We start with an antibody Fv modelled against the Thoeris protein ThsB, a TIR-like domain-containing protein.

Here is the target: MARKVFFSFHYERDVWRVNVVRNSWVTKGNFTTAGFIDAAEFEKVKRQGDQAIKRWIDDQLAGTSVTVVLIGAETYSRKWVRYEIIKSFDRGNGLLGVYIHNIKDKNGMIDSIGLNPFEYVGVFIDKDGNGFYCERNETGWDLFSPYFKCSLRFDKKYWTDQIYFFSAKTYDWINDNGYEKFADWIEEAAREAGK

And here is the starting design: VH: QVQLVQSGAEVKKPGASVKVSCKGSGYDFTKYVIHWVRQAPGQRLEWIGEIFPKAGFTKYNQKFKGRVTLTVDISASTAYMELSSLRSEDTAVYYCARLFVDEDYLGAFDIWGQGTLVTVSS VL: DVVMTQSPLSLPVTPGEPASISCRSSQSLVDSEGKTFLNWYLQKPGQSPQLLIYGASNRYSGVPDRFSGSGSGTDFTLKISRVEAEDVGVYYCMQTADDTRTFGQGTKVEIK

In silico complex, binder last:
């Protein structure tokens, strides 16, 4: 059965580098993809507002088992990347990050390394075992917006009134040989999530 | 009975700060997000921010960036809103409100404090 | 920000007659599951706001059944089937579909 993989990225800044990874993925042919949209359609959805963007993301996440965050310079702060990570975690997807800043653009230039987006989202688990999704900003942690109930159950050892990060390995597309190893990284993330 | 009771009216000069309290009773204070909303004379309601008492998580309307701080004292079942660098346009009635969330995750402010008039004048 | 626009801004009514208040948003308030993030509040003279309707159509506990909400997408309506004297005040719609959480301008309902 073919694995369906959701891709999360900064559409406006990173589209060239994202397409390099996408073209490698299509050539390998191992998986089906979700989370891609062309520029004109993206602008149409964006003009319809936040609920339209959420509907599109939720539809694209349906049937996926792994989420890959393609990490560029500004990816960590993108509202919709954070939403995609949290919804992916809540549905039990495997998670991984791939830094793409070392992929050269059309002018031969690399980008600045971005911060790890998995360090900017999390779940607060209270002493009764209730989870509350949260996100990090300049002044500390906020309750994640849009608000939704955490659907997961957590082992009692996590019932500590503390924030927990989501487990996600990160790789660099260039330095870690993503062209050859990307499919293996995806399958490892799937196995870690029981998929 | 479930209620939110706020501190009394305040008169402040421009450039000062104000701290409004909101005490919850009749329910488990730590289980509900507290929101803050203001209403200037003749103006629509305006959302200021929210705080989740159990974890201290906050979110602020960007309009108030850097001027508002929300805190809680769980042992006193009391939320606080502090607004700094006051200007005359900050003259308003300030409300706290409890967030109700139903089983379908639809949220609304079901319990409101009585309001606190803050007047900023030279 | 999501802009919320109410009409009319002033609504004189005769007791016993129906009333209808419109609220329009600049963006859709409906999610992928069909949930609608639109609430209605009444602020009676000299009082704090009180919740009437949440999720566009759900009556909050204790709200009389003469109040009903409807609509989807960007167009919403609050109806009062038979206005009573105690229904006077300013009615506000509020969106919670994004982080800005904006209110409409208000509709003042008064007895004529």

HC and LC mark the binder's heavy and light chains, each numbered sequentially. HC F52, A55 and F57 rest on a largely hydrophobic patch that includes target F124, F132, W141 and L143, while CDR-H3 meets the target loop bearing Y147, F148 and K149. The light chain lies along the target helix carrying Q51, R55 and D58. All the structures and binding effects here are computed, not measured. Each trial modifies the best design so far, which we call the template.

Our first trial is HC V33→I, in CDR-H1, where the valine only grazes target L143. The predicted change in binding is a decrease, so valine stays. The variant has no reliable placement on the target, leaving the cost of one extra carbon unexplained.

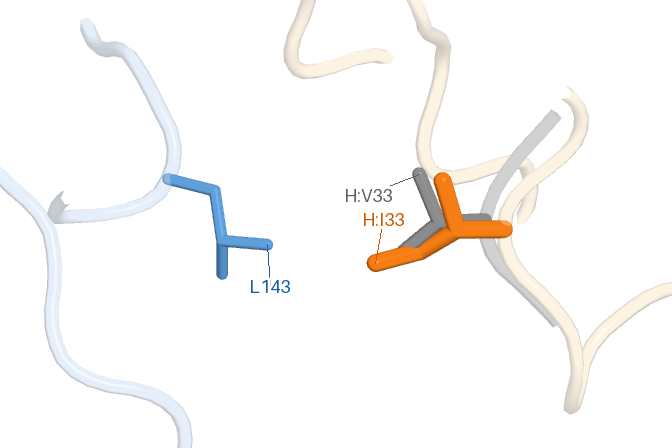
HC V33→I beside target L143, with the old side chain gray, the new one orange and the target blue. Here and below, any dashes link polar atoms that lie close in one sampled model; a bond that most other predictions lack is treated as absent in the text.

Next we evaluate HC A55→H, in CDR-H2, where alanine sits against target F124. This binder is predicted to bind more weakly than the template. Its position is uncertain, but a ring may be too bulky where a methyl group fits.

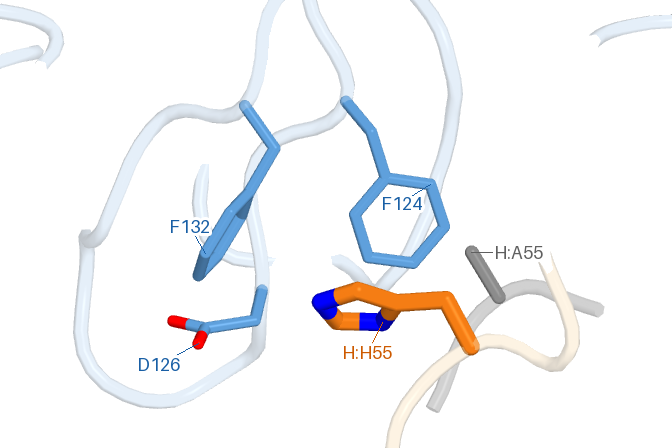
HC A55→H with target F124, D126 and F132.

LC D31→P replaces a CDR-L1 aspartate that brushes target Q51 and R55. In our calculations, it is predicted to weaken binding. No dependable structure emerges, though proline restricts the backbone and could disturb the neighbouring LC V30, whose backbone hydrogen-bonds to target R55.

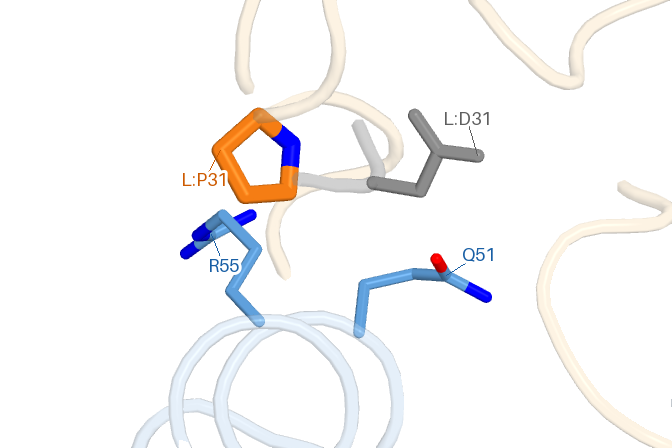
LC D31→P, laid onto the template's pose, near target Q51 and R55.

At the same lightly touching position, we try LC D31→Y. This change is expected to hurt binding, and aspartate stays. We have no trustworthy contacts to read; perhaps tyrosine needs more room than the helix leaves.

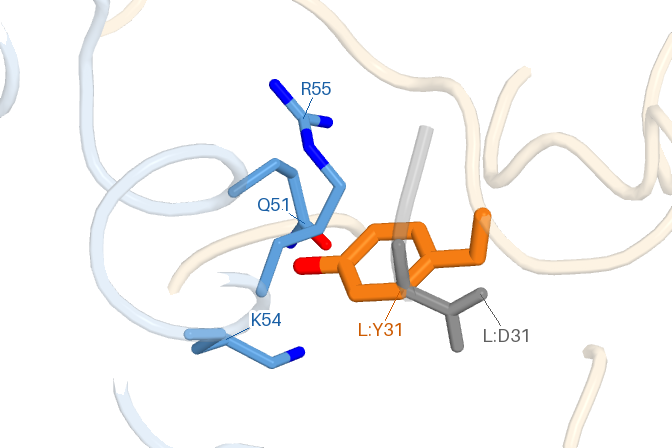
LC D31→Y, laid onto the template's pose, near target Q51, K54 and R55.

Now to CDR-H3 and HC V101→L, where valine leans on target Y147. The predicted change in binding is a large increase, and this becomes the template. Leucine meets the same ring, and its longer reach plausibly gives a closer fit. Elsewhere, LC R101 gains a hydrogen bond to target S145, and HC K59 trades its salt bridge with target E135 for contact with D142, so the benefit may extend beyond one side chain.

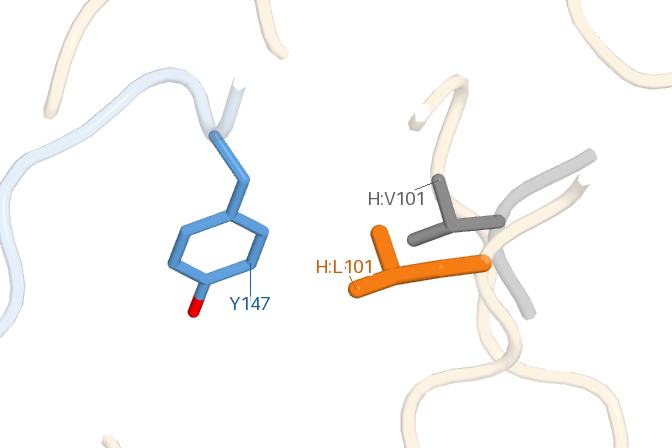
HC V101→L beside target Y147.

We then evaluate HC A55→W + LC F37→H. The alanine touches target F124, and the phenylalanine, in CDR-L1, touches target Q51. This binder is predicted to bind far more weakly than the template, and it cannot be placed with confidence. Crowding by tryptophan would agree with the earlier histidine at HC 55, but the smaller, more polar ring at LC 37 could also be responsible.

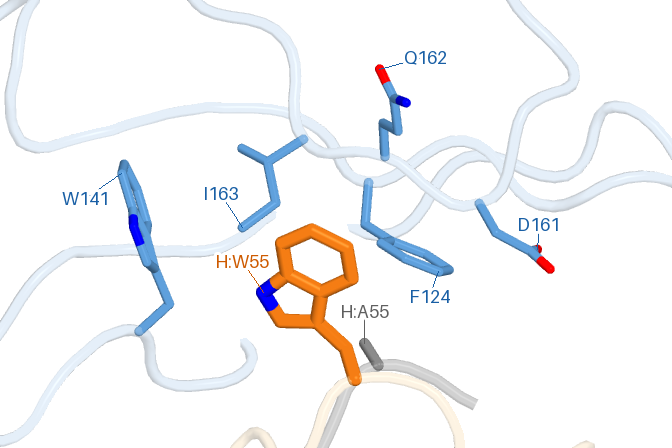
HC A55→W among target F124, W141, D161, Q162 and I163.

Consider HC V33→I + HC L99→A + HC E103→G + LC V30→L. HC V33 grazes target L143 and Y147, HC L99 rests on Y147, HC E103 skims target K149, and LC V30 makes its backbone bond to target R55. In our calculations, the set is predicted to weaken binding greatly, and we drop it. The backbone bond survives, but HC A99 has no steady contact. HC L101 picks up target F132, while HC E50 loses a hydrogen bond to target Y147 and HC Y105 comes away from Y147 and F148. A shortened side chain and a flexible glycine may together loosen CDR-H3.

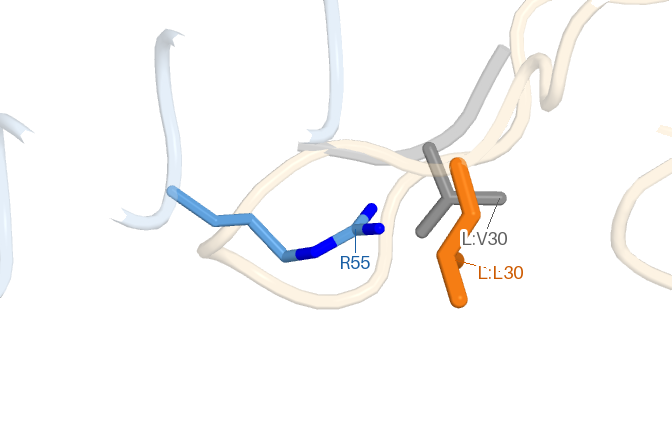
LC V30→L beside target R55.

In HC Y105→W + LC D31→S, the tyrosine lies across target Y147, F148 and K149, and the aspartate just reaches target Q51 and R55. The change is predicted to help binding, so both substitutions enter the template. Tryptophan keeps those partners and adds target F132, its broader ring spanning loop and strand. Serine touches as lightly as aspartate did, without proline's constraint or tyrosine's bulk. HC H35 also gains a hydrogen bond to target Y147, and LC E33 a salt bridge with target K87. Either substitution could be supplying the gain.

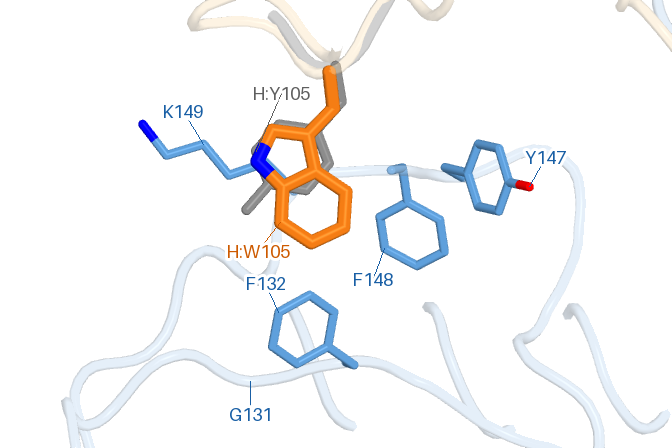
HC Y105→W with target F132, Y147, F148 and K149.

HC W105→Y + LC R101→L replaces that spanning tryptophan and a CDR-L3 arginine hydrogen-bonded to target S145 and Y147. The computed change in binding is a large decrease, and the template stands. No convincing arrangement emerges. Altering two partners of target Y147 at once may be too much, but we cannot divide the blame.

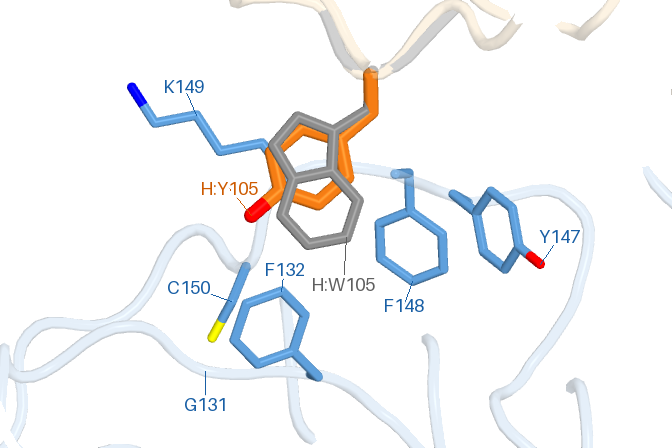
HC W105→Y with target F132, Y147, F148 and K149.

Next we evaluate HC V33→I + LC A97→V. The valine brushes target L143 and Y147; the alanine, in CDR-L3, touches target Q51 and hydrogen-bonds to it through its backbone. This binder is predicted to bind more weakly than the template. LC V97 keeps both interactions, HC I33 settles against target L143 and P146, and more packing appears around that loop. However, HC H35 and E50 lose their hydrogen bonds to target Y147, and HC F52 leaves target L143. The added packing apparently fails to repay those losses.

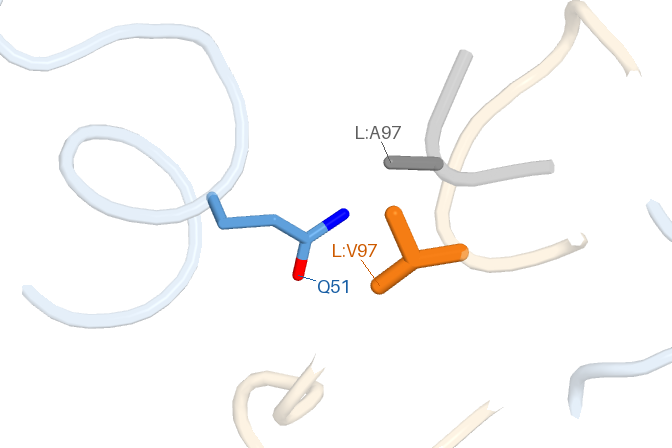
LC A97→V beside target Q51.

Now take HC K31→R + HC F52→L + LC S28→R + LC S32→D. HC K31 forms a salt bridge with target D128, and HC F52 covers target F124, F132 and L143. LC S28 skims target Q48 and Q51, while LC S32 touches target R55 and hydrogen-bonds to D58. In our calculations, the set is predicted to weaken binding sharply. Without a reliable structure we can only suggest causes: leucine gives up a broad aromatic face, and the new aspartate may repel target D58.

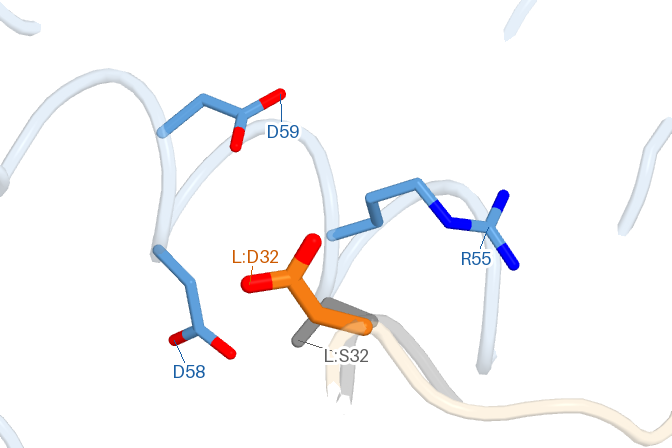
LC S32→D near target R55, D58 and D59.

HC L99→Y swaps a CDR-H3 leucine lying against target Y147. The change is predicted to be roughly neutral for binding, so we keep leucine. Tyrosine contacts the same ring, while LC F37 loses touch with target Q51 and LC D99 loses its hydrogen bond to target S145. An aromatic seems tolerated here, with no net advantage.

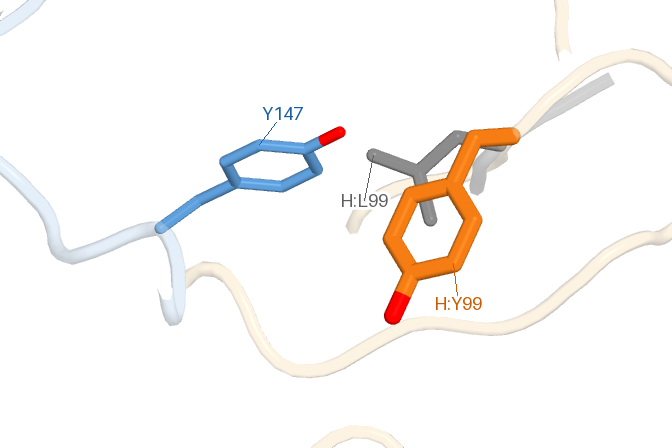
HC L99→Y beside target Y147.

We turn to HC V33→I + HC L99→V + HC G107→A + LC R101→L. HC V33 grazes target L143 and Y147, HC L99 presses on Y147, HC G107 has no steady partner, and LC R101 hydrogen-bonds to target S145 and Y147. The predicted change in binding is an increase, and the whole set is carried forward. HC I33 now sits against target L143 and Y147, and HC A107 reaches Y147 as HC V99 recedes. LC L101 makes no steady contact. LC A97 loses its bond to target Q51, and LC D99 exchanges its bond to target S145 for a salt bridge with K79. Bulk seems to be redistributed around target Y147, this time preserving its hydrogen bonds to HC H35 and E50. That may be why isoleucine, unfavorable alone, is accommodated here.

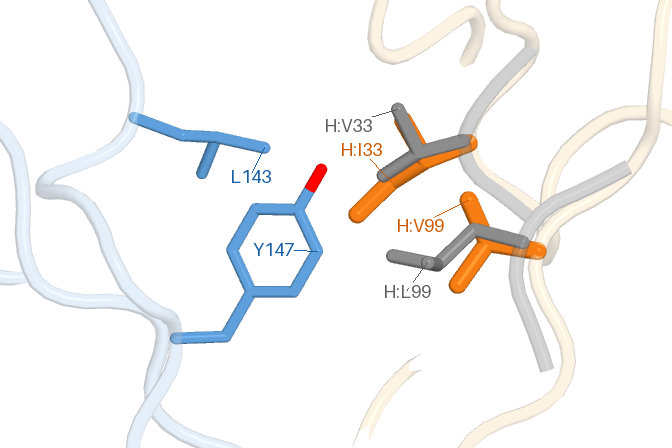
HC V33→I + HC L99→V with target L143 and Y147.

We evaluate LC Y60→F, at a CDR-L2 position with no lasting target contact. This binder is predicted to bind about as strongly as the template, and tyrosine stays. Phenylalanine likewise makes no steady contact, which probably explains why the hydroxyl matters little. The salt bridge from LC D99 to target K79 disappears without evident cost.

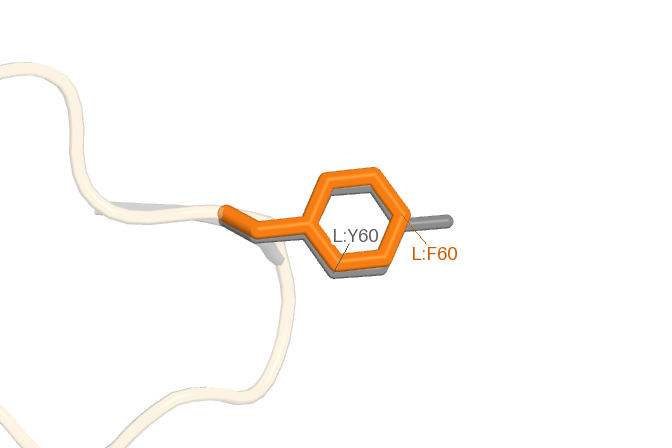
LC Y60→F, with no target residue near enough to draw.

The best design therefore carries HC V33→I + HC L99→V + HC V101→L + HC Y105→W + HC G107→A + LC D31→S + LC R101→L. It is predicted to bind far more strongly than the start, with a confidently modelled interface.

Here is its sequence: VH: QVQLVQSGAEVKKPGASVKVSCKGSGYDFTKYIIHWVRQAPGQRLEWIGEIFPKAGFTKYNQKFKGRVTLTVDISASTAYMELSSLRSEDTAVYYCARVFLDEDWLAAFDIWGQGTLVTVSS VL: DVVMTQSPLSLPVTPGEPASISCRSSQSLVSSEGKTFLNWYLQKPGQSPQLLIYGASNRYSGVPDRFSGSGSGTDFTLKISRVEAEDVGVYYCMQTADDTLTFGQGTKVEIK

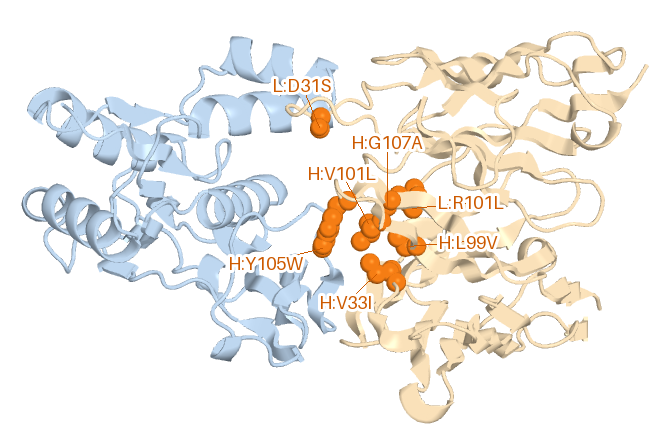
The final complex, with the target pale blue, the binder pale orange and the substituted side chains as orange spheres.

So what does this target want? The predictions favor surrounding target Y147 with fitted hydrophobic side chains while HC H35 and E50 hydrogen-bond to it. Leucine at HC 101 is the one gain shown in isolation. Tryptophan at HC 105 is favored alongside serine at LC 31, and HC I33, V99 and A107 as a set with LC L101. The modelled interface also rests on aromatic HC F52 and F57 over the hydrophobic strands, positive HC K31 beside target D128, and small, polar LC S32 beside target D58, though none is tested alone.

The predictions argue against rings at HC 55, proline or tyrosine at LC 31, and isoleucine at HC 33 by itself. More tentatively, they discourage a negative charge facing target D58, and any added packing that costs target Y147 its heavy-chain hydrogen bonds.